# Designing a nanobody against the antibiotic biosynthesis monooxygenase from *Novosphingobium*

The target is an antibiotic biosynthesis monooxygenase from *Novosphingobium*, and the binder is a nanobody.

Target sequence: MLLVIGHLRFPAGARAGVLAALAEITRETRAEPGCLFYDFAEDVLEPDCFRVSEGWRDAEALRGHWASAHMDRFRAAREALGMSERVVTLYETAGPTEI

Starting nanobody, the first template: QVQLQESGGGLVQAGGSLRLSCAASEHTDSILFMGWFRQAPGKEREFVAAIGWKKDKTYYADSVKGRFTISRDNAKRTQYLQMSSLKPEDTAVYYCAALAKGESGSGYDITDYWGQGTQVTVSS

Backbone model:
Amino acid sequence: MLLVIGHLRFPAGARAGVLAALAEITRETRAEPGCLFYDFAEDVLEPDCFRVSEGWRDAEALRGHWASAHMDRFRAAREALGMSERVVTLYETAGPTEI
Amino acid sequence: QVQLQESGGGLVQAGGSLRLSCAASEHTDSILFMGWFRQAPGKEREFVAAIGWKKDKTYYADSVKGRFTISRDNAKRTQYLQMSSLKPEDTAVYYCAALAKGESGSGYDITDYWGQGTQVTVSS
């Protein structure tokens, strides 16, 4: 199981366009067979910071996402919206453990 | 930071063959997978082929299966796209791409890297 966790930053004036783009990539990505979860949320203290959490079954699932048409459209949308920062980290895990 | 350099593009007649190369910088141990995308005039960029870093598992878009072969030479930090039975519809700018660990505060951040592109033109 792979986790991808991080954040994106955009200019304040782009917020409405950012929310639309994030909703679109979220909808399309959650439909991928190897996507375990894919979530964006606004940071409660930092305007223009959008946190992302992704779960992927394996490296093949992550590569399928990387190669997808919807991800490539999202790359173009991020650039057009003026994304100023993207920091995401990949974690290899054994999967969830109930506690 | 990974830097990608494509070569091997050009003009070829329909039914011909062409081999593209993409050399990666000396930080290849950070690469998760490499591949190719292409963009024809007036069209969206589309996935062509990919190869995994730890295994030679390969993936192809349906439009190129059976005609294109992706391979890798780890010693040269280079991937290759052998294109055969080329069609006018294969005319595009071909971009080498990689998903790799980037340089950041954590040291494990992942990001996309893109080459500059190489033109492939298939004449009828």
């Amino acid at each position: 199981m792979l986790l991808v966790i991080g954040h994106l930053r955009f200019p304040a004036g782009a917020r409405a366009g950012v929310l639309a783009a994030l909703a679109e990539i979220t909808r399309e990505t959650r439909a991928e067979p190897g996507c375990l979860f894919y979530d964006f949320a606004e940071d409660v203290l930092e305007p223009d910071c959008f946190r992302v959490s992704e779960g992927w079954r394996d490296a093949e699932a992550l590569r399928g996402h990387w190669a997808s048409a919807h991800m490539d459209r999202f790359r173009a949308a991020r650039e057009a919206l003026g994304m100023s920062e993207r920091v995401v980290t990949l974690y290899e895990t054994a999967g969830p453990t109930e506690i | 930071q990974v830097q990608l350099q494509e070569s091997g593009g050009g003009l070829v007649q329909a039914g011909g063959s062409l081999r593209l190369s993409c050399a990666a910088s000396e930080h290849t141990d950070s690469i998760l997978f490499m591949g190719w995308f292409r963009q024809a005039p007036g069209k969206e960029r589309e996935f062509v082929a990919a190869i995994g870093w730890k295994k030679d598992k390969t993936y192809y878009a349906d439009s190129v299966k059976g005609r294109f072969t992706i391979s890798r030479d780890n010693a040269k930090r280079t991937q290759y796209l052998q294109m055969s039975s080329l069609k006018p519809e294969d005319t595009a700018v071909y971009y080498c791409a990689a998903l790799a660990k980037g340089e950041s505060g954590s040291g494990y951040d992942i990001t996309d890297y893109w080459g500059q592109g190489t033109q492939v033109t298939v004449s009828s």

All structures and outcomes here are computed, read from how a structure prediction model judges each interface, and none has been measured. Residue numbers simply count along each chain shown, not along an antibody numbering scheme.

## The CDR2 edge and the CDR3 strand

The first design carries K57I, Y59R and T111V. In the template, K57 in CDR2 forms a salt bridge with the target's E60, and its neighbor Y59 lies against E60 and R63 on the same helix. T111, late in CDR3, makes only slight contact with the target's R86. The K57I/Y59R/T111V variant, set against the template, is predicted to be a weaker binder of the target, so the template stays as it is. I57 now only brushes E60. R59 gains a salt bridge with E60 but also sits near R63, which has the same charge, while V111 touches R86 as lightly as before. The likely reason is electrostatic: isoleucine cannot answer the charge on E60, and the new arginine brings repulsion along with its salt bridge.

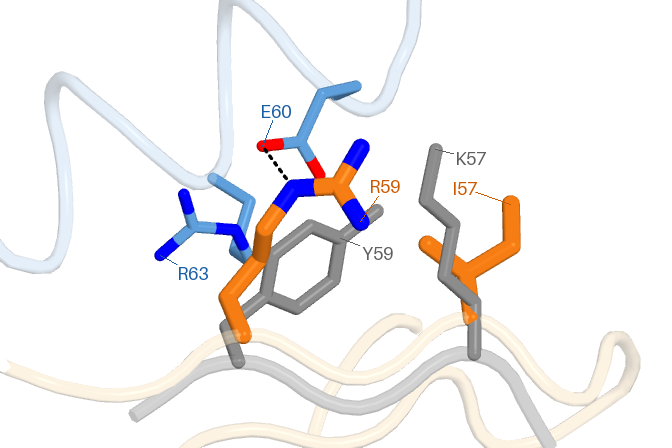
K57I and Y59R beside the target's E60 and R63, with the old side chains in gray, the new ones in orange and the target's residues in blue. Throughout, dashed lines are the polar contacts of just the one model drawn; only those that persist from model to model count as bonds in the text.

The next design moves to CDR3 with Y108S and I110L. Y108 lightly touches the target's V88, T89 and L90. I110 is more deeply engaged: its side chain rests on V4 and L90, and its backbone hydrogen-bonds to R86 and to the backbone of V88. As a result of Y108S and I110L, predicted affinity increases, and both mutations enter the template. S108 keeps only a light touch on V88, while L110 retains every contact that I110 had. The contacts therefore don't explain the gain. Leucine may simply suit this nonpolar patch better than isoleucine, but the two mutations came together and neither can be credited alone.

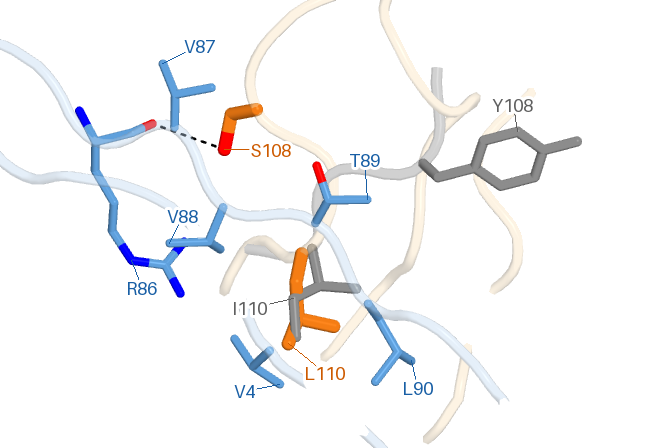
Y108S and I110L in CDR3, beside the target's strand residues R86 to L90 and V4.

## CDR1 and the two ends of CDR3

Here the design combines F33N and G35A in CDR1 with S108H in CDR3. F33 lies against the target's A59, R63 and W66. G35 sits close to W66 with little contact, and S108 grazes V88. If F33N, G35A and S108H are engineered into this binder, the target is predicted to find it a much looser partner, and the template is unchanged. N33 still reaches R63 and W66 but loses A59. A35 now rests on W66, as does D112, while F37 comes away from it. H108 pairs with L90, backbone to backbone. The new contacts evidently don't compensate, and a plausible cause is the loss of the phenylalanine's aromatic bulk beside W66.

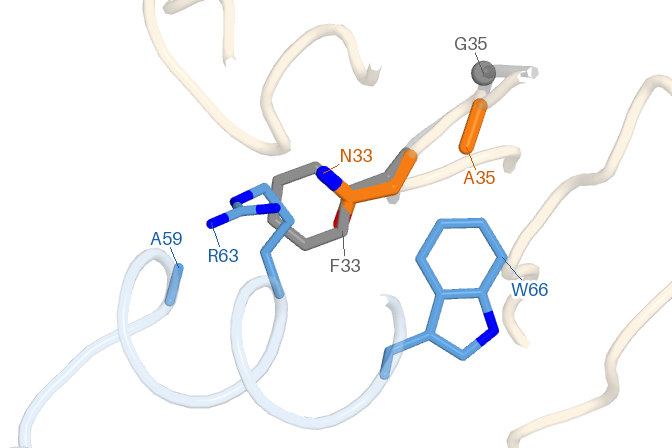
F33N and G35A in CDR1, near the target's A59, R63 and W66.

Two CDR3 mutations follow, K101L and D112E. K101 makes slight contact with the target's L90. D112 hydrogen-bonds to W66 and forms a salt bridge with R75. When introduced into this binder, K101L and D112E are predicted to improve binding to the target, and both are carried forward. L101 now rests on L90, a nonpolar side chain meeting another. E112 gives up the hydrogen bond but lies against W66 and forms salt bridges with both R75 and R78. L110 shifts its contact from L90 to L62. Glutamate is longer than aspartate by one carbon, which probably helps it to serve two arginines, though the share owed to each mutation is unresolved.

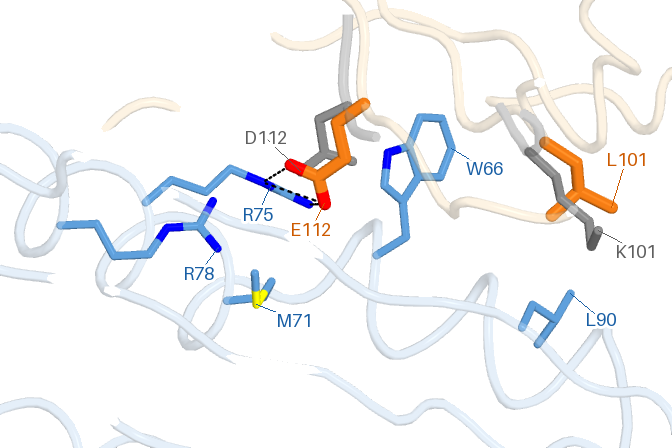
K101L and D112E in CDR3, with the target's L90, W66, M71, R75 and R78.

The following design makes three conservative swaps: L32V in CDR1, and L99I and L101M in CDR3. L32 slightly touches the target's L90, L99 fills the space against L62 and W66, and L101 rests on L90. The interface with the target after L32V, L99I and L101M is predicted to be much less stable, and the template stands. V32 and M101 keep their predecessors' contacts, but I99 holds only W66 and loses L62. Around them, E112 leaves W66, and L110 trades V4 and L62 for V88 and L90. The branched isoleucine may fit less well than leucine in the gap at position 99, although three mutations share this result.

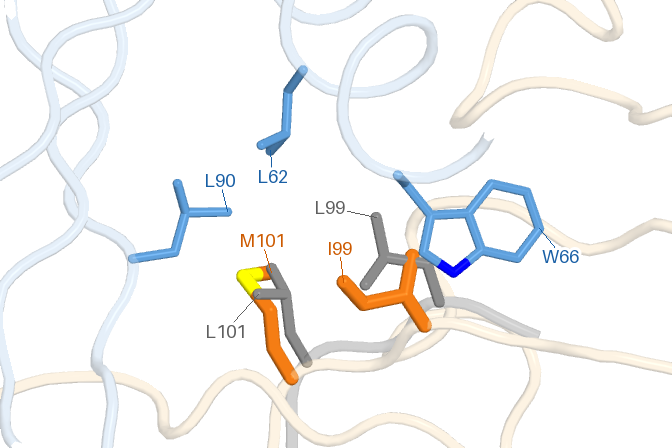
L99I and L101M in CDR3, with the target's L62, W66 and L90.

## The nonpolar center and its surroundings

A50E in CDR2 now joins L99F and L110V in CDR3. A50 lies close to the target's R63 and W66 with little contact. L99 rests on L62 and W66, and L110 on V4 and L62, with its backbone bonded to R86 and V88. The A50E/L99F/L110V variant, set against the template, is predicted to be a far weaker binder of the target, so nothing is carried forward. E50 does gain a salt bridge with R63 and lies against W66. F99, however, loses L62, and V110 keeps its backbone bonds but swaps V4 and L62 for V88. The smaller valine probably leaves part of the nonpolar surface uncovered, a loss that one new salt bridge doesn't appear to offset.

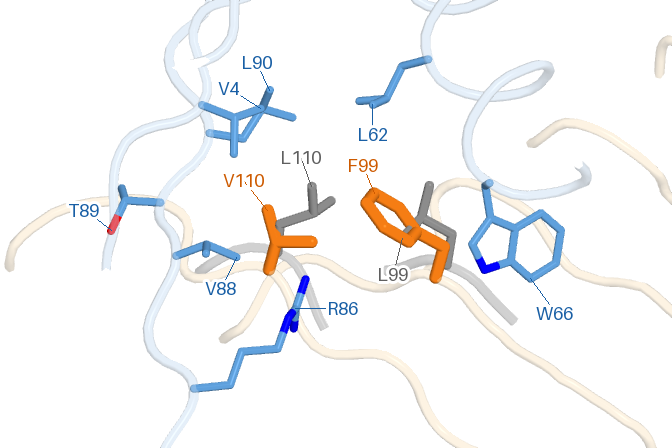
L99F and L110V in CDR3, with the target's V4, L62, W66 and strand residues R86 to L90.

L32Y in CDR1 comes next, together with D109L in CDR3. L32 has only slight contact with the target's L90, while D109 hydrogen-bonds to T89. As a result of L32Y and D109L, predicted affinity holds, and the template is kept. Y32 now rests on A59 and L90. L109 loses the hydrogen bond and lightly touches V87, V88 and T89. S106 gains a hydrogen bond to Y91, while L110 loses L62. Gains and losses of similar weight may be canceling out.

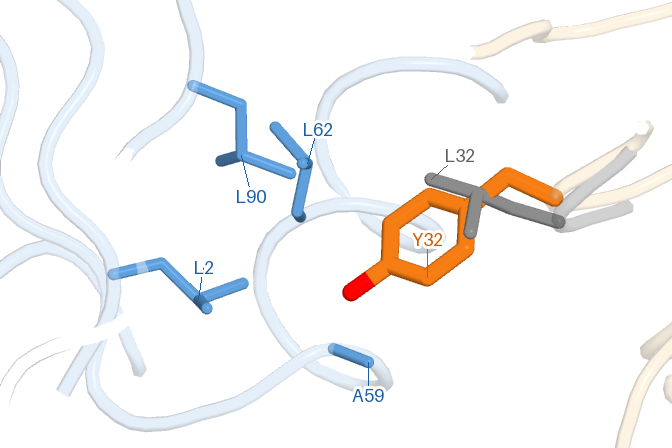
L32Y in CDR1, near the target's L2, A59, L62 and L90.

Position 99 changes again, this time to valine, alongside S106T. L99 still covers the target's L62 and W66, and S106 lies near Y91 with little contact. If L99V and S106T are engineered into this binder, the target is predicted to find it a looser partner, and the template remains. T106 gains a hydrogen bond to Y91, but V99 keeps W66 and loses L62. F33 moves onto L62 as L110 leaves it for L90. Valine is shorter than leucine, so it probably fills the space between L62 and W66 less completely.

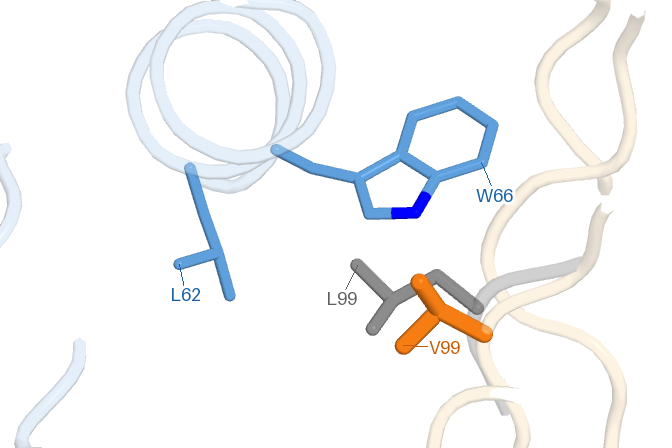
L99V in CDR3, with the target's L62 and W66.

L32Y then returns with a different companion, D29F, also in CDR1. D29 has no lasting contact with the target, and L32 has its slight touch on L90. When introduced into this binder, D29F and L32Y are predicted to have no effect on binding to the target, so the template is unchanged. F29 remains out of contact. Y32 again rests on A59 and L90, S106 again bonds to Y91, and L110 again loses L62. Tyrosine at 32 seems to be tolerated, perhaps because its added contacts are paid for nearby.

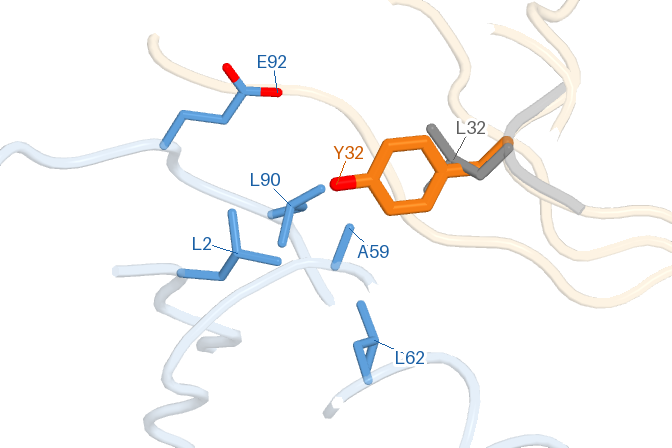
L32Y in CDR1, near the target's L2, A59, L62, L90 and E92.

D109L also returns, now next to L110R. D109 hydrogen-bonds to the target's T89, and L110 combines nonpolar contact with V4 and L62 and backbone bonds to R86 and V88. The interface with the target after D109L and L110R is predicted to be less stable, and the template stays. L109 bonds to T89 through its backbone, but R110 has only slight contact with R86 and V88. The framework also loses its salt bridges, E44 with R73 and R45 with D72. New contacts from F47 to D72, L101 to E92 and G102 to L90 don't make up the difference. Arginine is charged, which suits a nonpolar patch poorly, and that is the likeliest reason.

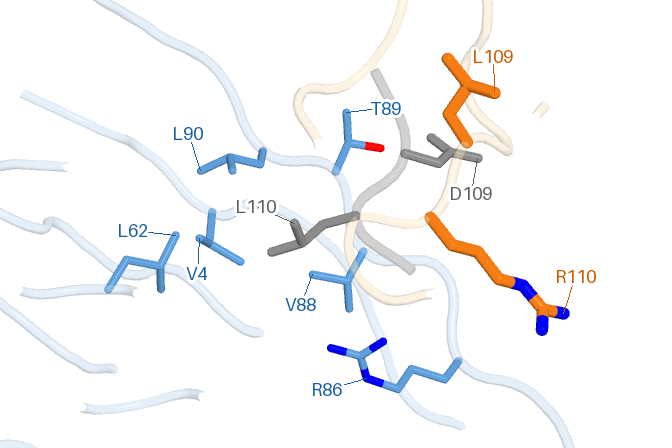
D109L and L110R in CDR3, with the target's V4, L62 and strand residues R86 to L90.

## CDR2 against the helix, and the CDR3 core

Attention returns to CDR2 with Y59K, paired with A98G in CDR3. Y59 lies against the target's E60 and R63, while A98 only grazes W66. The Y59K/A98G variant, set against the template, is predicted to be a weaker binder of the target, and neither mutation is kept. K59 has slight contact with R63 and A67, and G98 is as peripheral as A98 was. K57 exchanges its salt bridge with E60 for a backbone hydrogen bond to R63, F37 loses A67, and L110 loses L62. Losing tyrosine's broad aromatic ring is the probable cost, as lysine offers little to replace it.

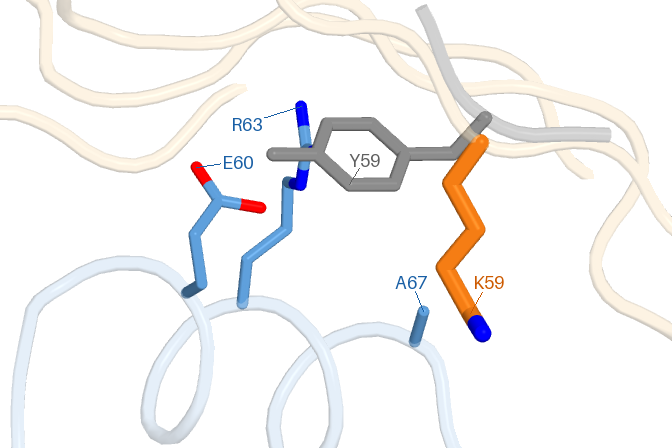
Y59K in CDR2, with the target's E60, R63 and A67.

The next design places polar side chains at two inner positions, G35N in CDR1 and L99D in CDR3. G35 sits near the target's W66 with little contact, and L99 rests on L62 and W66. As a result of G35N and L99D, predicted affinity decreases sharply, and the template stands. The model no longer settles on a dependable placement for either residue, so no new contacts can be read. A charged aspartate in place of leucine against L62 and W66 is a likely source of trouble, though G35N may contribute.

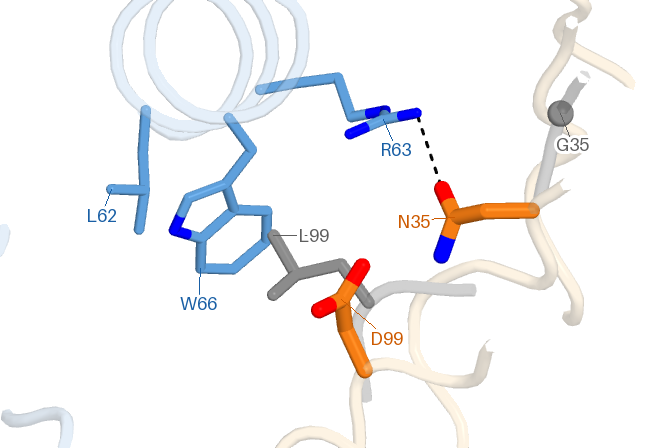
G35N in CDR1 and L99D in CDR3, near the target's L62, R63 and W66.

Y59 changes once more, to asparagine, with A98I beside L99. As before, Y59 rests on the target's E60 and R63, and A98 lightly touches W66. If Y59N and A98I are engineered into this binder, the target is predicted to find it a looser partner, and the template is retained. N59 makes a hydrogen bond to R63 but no longer covers the helix as tyrosine did, and I98 adds nothing of note. L99 and L110 both lose L62, and F37 loses A67, while F33, A50 and L110 pick up other contacts. Asparagine's small size probably leaves this edge thinly covered.

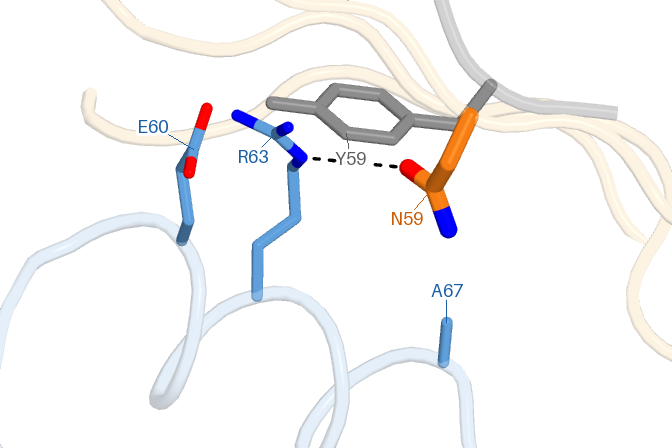
Y59N in CDR2, with the target's E60, R63 and A67.

S108Y and D109L are adjacent mutations in CDR3. S108 pairs with the target's L90, backbone to backbone, and D109 hydrogen-bonds to T89. When introduced into this binder, S108Y and D109L are predicted to have no effect on binding to the target, and the template is kept. Y108 preserves the backbone pairing with L90, while L109 exchanges its hydrogen bond for light contact with V87, V88 and T89. S106 gains a bond to Y91, L110 gains L90, and A97 loses W66. The surviving backbone pairing may explain why the side chain at 108 matters little here.

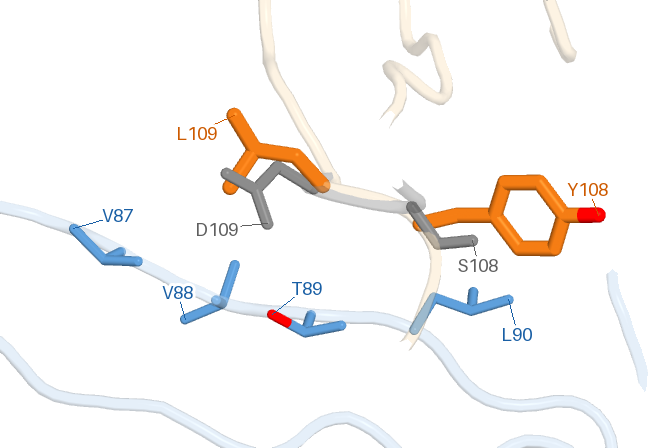
S108Y and D109L in CDR3, with the target's strand residues V87 to L90.

## The CDR3 strand and the charge at E60

S108T and L110Y come next. S108 holds its backbone pairing with the target's L90, and L110 has its nonpolar contacts with V4 and L62 and its backbone bonds to R86 and V88. The interface with the target after S108T and L110Y is predicted to be much less stable, leaving the template unchanged. T108 only grazes T89 and Y110 only grazes R86, so the backbone bonds at both positions disappear. The bulkier tyrosine probably doesn't fit where leucine did, but the two mutations can't be separated.

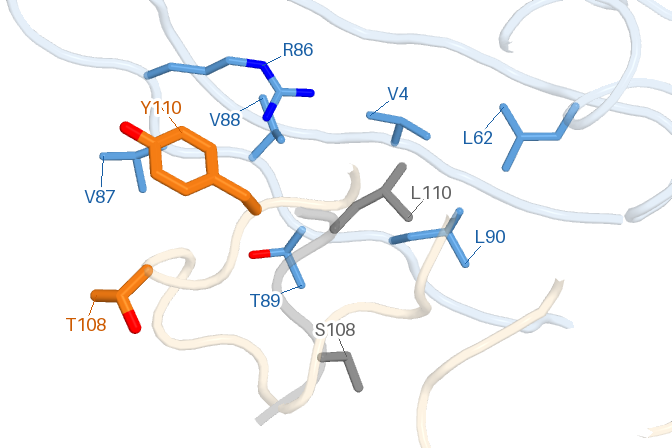
S108T and L110Y in CDR3, with the target's V4, L62 and strand residues R86 to L90.

The following design combines G52K in CDR2 with G102R and D109L in CDR3. G52 and G102 have no lasting contact with the target, and D109 hydrogen-bonds to T89. The G52K/G102R/D109L variant, set against the template, is predicted to be a stronger binder of the target, and all three mutations join the template. K52 forms a salt bridge with E60, R102 stays out of contact, and L109 lightly touches V87, V88 and T89. The new opposite-charge pair is the most visible likely reason, especially as D109L has twice accompanied an unchanged result, but the trio was never separated.

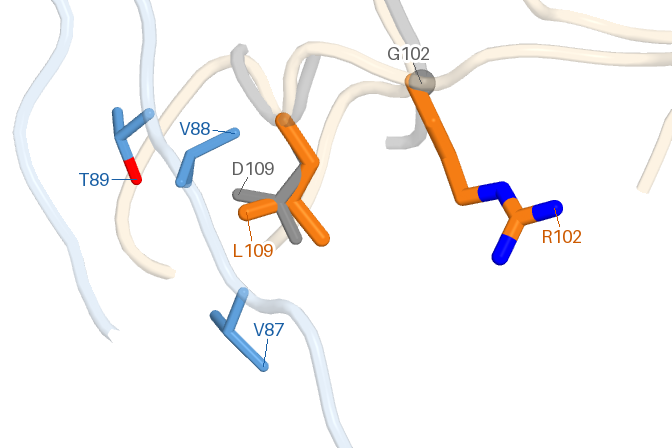
G102R and D109L in CDR3, near the target's V87, V88 and T89.

K57S, R102P and T111N follow. K57 touches the target's E60 and forms a salt bridge with it, alongside the one from K52. R102 is out of contact, and T111 lightly touches R86. As a result of K57S, R102P and T111N, predicted affinity decreases sharply, and the template remains. S57 no longer reaches the target, and K52 loses its salt bridge as well. P102 and N111 contact the target no more than their predecessors did. E60 is left without either positive partner, which probably accounts for part of the loss, though the other two mutations can't be ruled out.

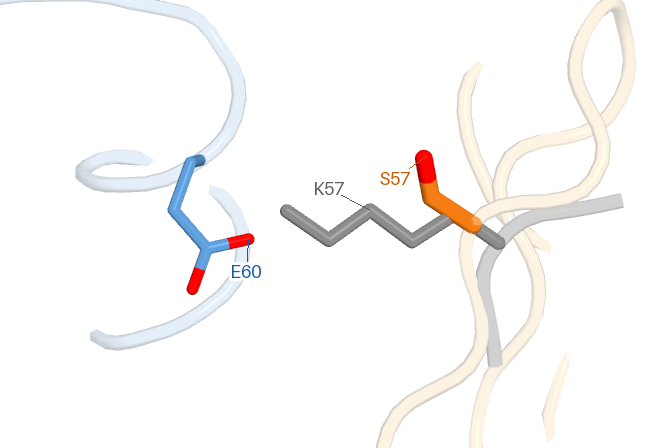
K57S in CDR2, near the target's E60.

## Back to CDR1 and the CDR3 center

F33L and G35H both fall in CDR1. F33 rests on the target's R63 and W66, and G35 sits near W66 with little contact. If F33L and G35H are engineered into this binder, the target is predicted to find it a far looser partner, and neither is carried forward. The model gives no dependable placement for L33 or H35, so the contacts can't explain the result. Leucine lacks phenylalanine's aromatic ring and histidine is far larger than glycine, and either change could be responsible.

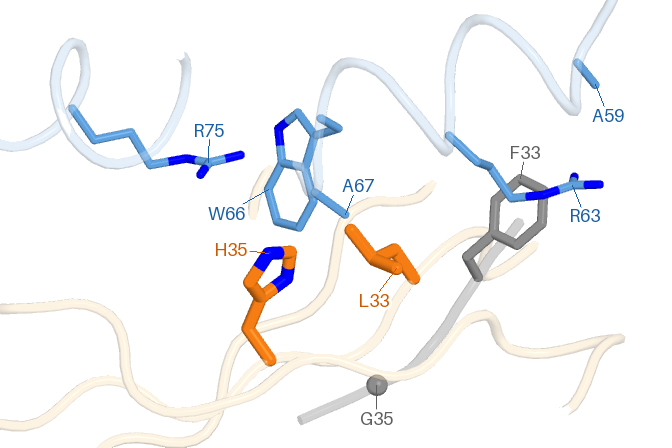
F33L and G35H in CDR1, near the target's A59, R63, W66, A67 and R75.

The last design pairs L109I with L110Y. L109 lightly touches the target's V87, V88 and T89, and L110 has its contacts with V4 and L62 and its backbone bonds to R86 and V88. When introduced into this binder, L109I and L110Y are predicted to impair binding to the target, and the template stays. I109 keeps a light touch on V88 and T89. Y110 retains the backbone bonds and rests on L62 and V88, but loses V4, and E112 loses its salt bridge with R78. Tyrosine's larger, more polar side chain is probably a poorer match than leucine for this patch, even with the backbone bonds intact.

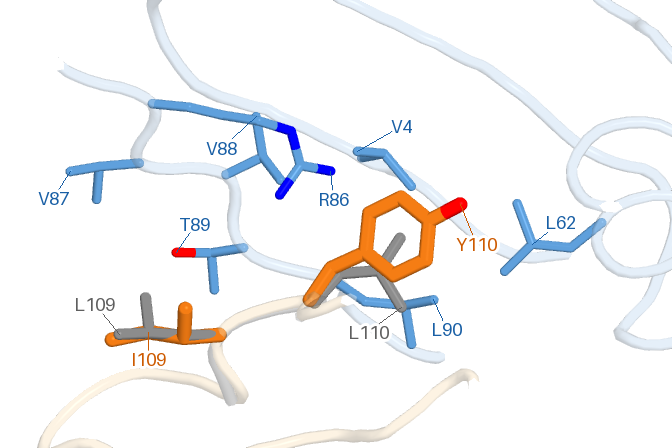
L109I and L110Y in CDR3, with the target's V4, L62 and strand residues R86 to L90.

The best design is therefore the template carrying Y108S, I110L, K101L, D112E, G52K, G102R and D109L, predicted to bind far more strongly than the starting nanobody.

Best design: QVQLQESGGGLVQAGGSLRLSCAASEHTDSILFMGWFRQAPGKEREFVAAIKWKKDKTYYADSVKGRFTISRDNAKRTQYLQMSSLKPEDTAVYYCAALALRESGSGSLLTEYWGQGTQVTVSS

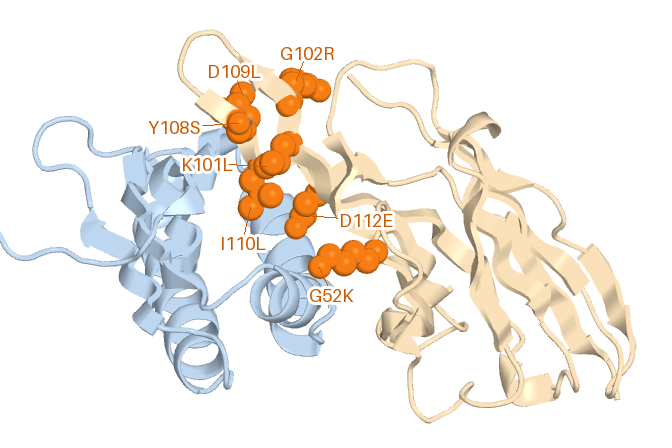
The whole complex, with the target in pale blue, the binder in pale orange and the side chains that differ from the start as orange spheres.

## What this target wants from a binder

The predictions favor a nonpolar center flanked by well-placed charges. At binder position 99, leucine spans the target's L62 and W66, and every design that replaces it, with isoleucine, valine, phenylalanine or aspartate, is predicted to be weaker. Position 110 also favors leucine, against V4 and L62, with its backbone bonded to R86 and V88. Valine, arginine and tyrosine there all accompany losses. F33 belongs beside R63 and W66, and neither asparagine nor leucine is a good substitute in the designs tried. Each of these replacements came with other mutations, so the pattern is firmer than any single result.

Around this center, charge should complement the target. Lysines at 52 and 57 suit E60, and glutamate at 112 suits R75 and R78. The framework pairs E44 with R73 and R45 with D72 are present in the best design, but were never varied directly. Y59 is best left as a tyrosine on the helix near E60 and R63, since arginine, lysine and asparagine all accompany weaker predictions. At 101, leucine against L90 is a reasonable choice, though its own contribution was not isolated.

Some positions look more forgiving. Tyrosine at 32 and leucine at 109 both appear in designs predicted to bind as well as the template, and 108 accepts serine or tyrosine while its backbone pairing with L90 remains. Position 35 is less clear: alanine, asparagine and histidine all appear in much weaker designs, but always beside a change at 33 or 99, so keeping glycine is the cautious choice.

What to avoid is a charged side chain in the nonpolar center, a poorly fitting replacement at 99 or 110, and the loss of positive charge facing E60. A new salt bridge or hydrogen bond is not enough by itself: several designs gain one and are still predicted to be weaker when the central contacts give way.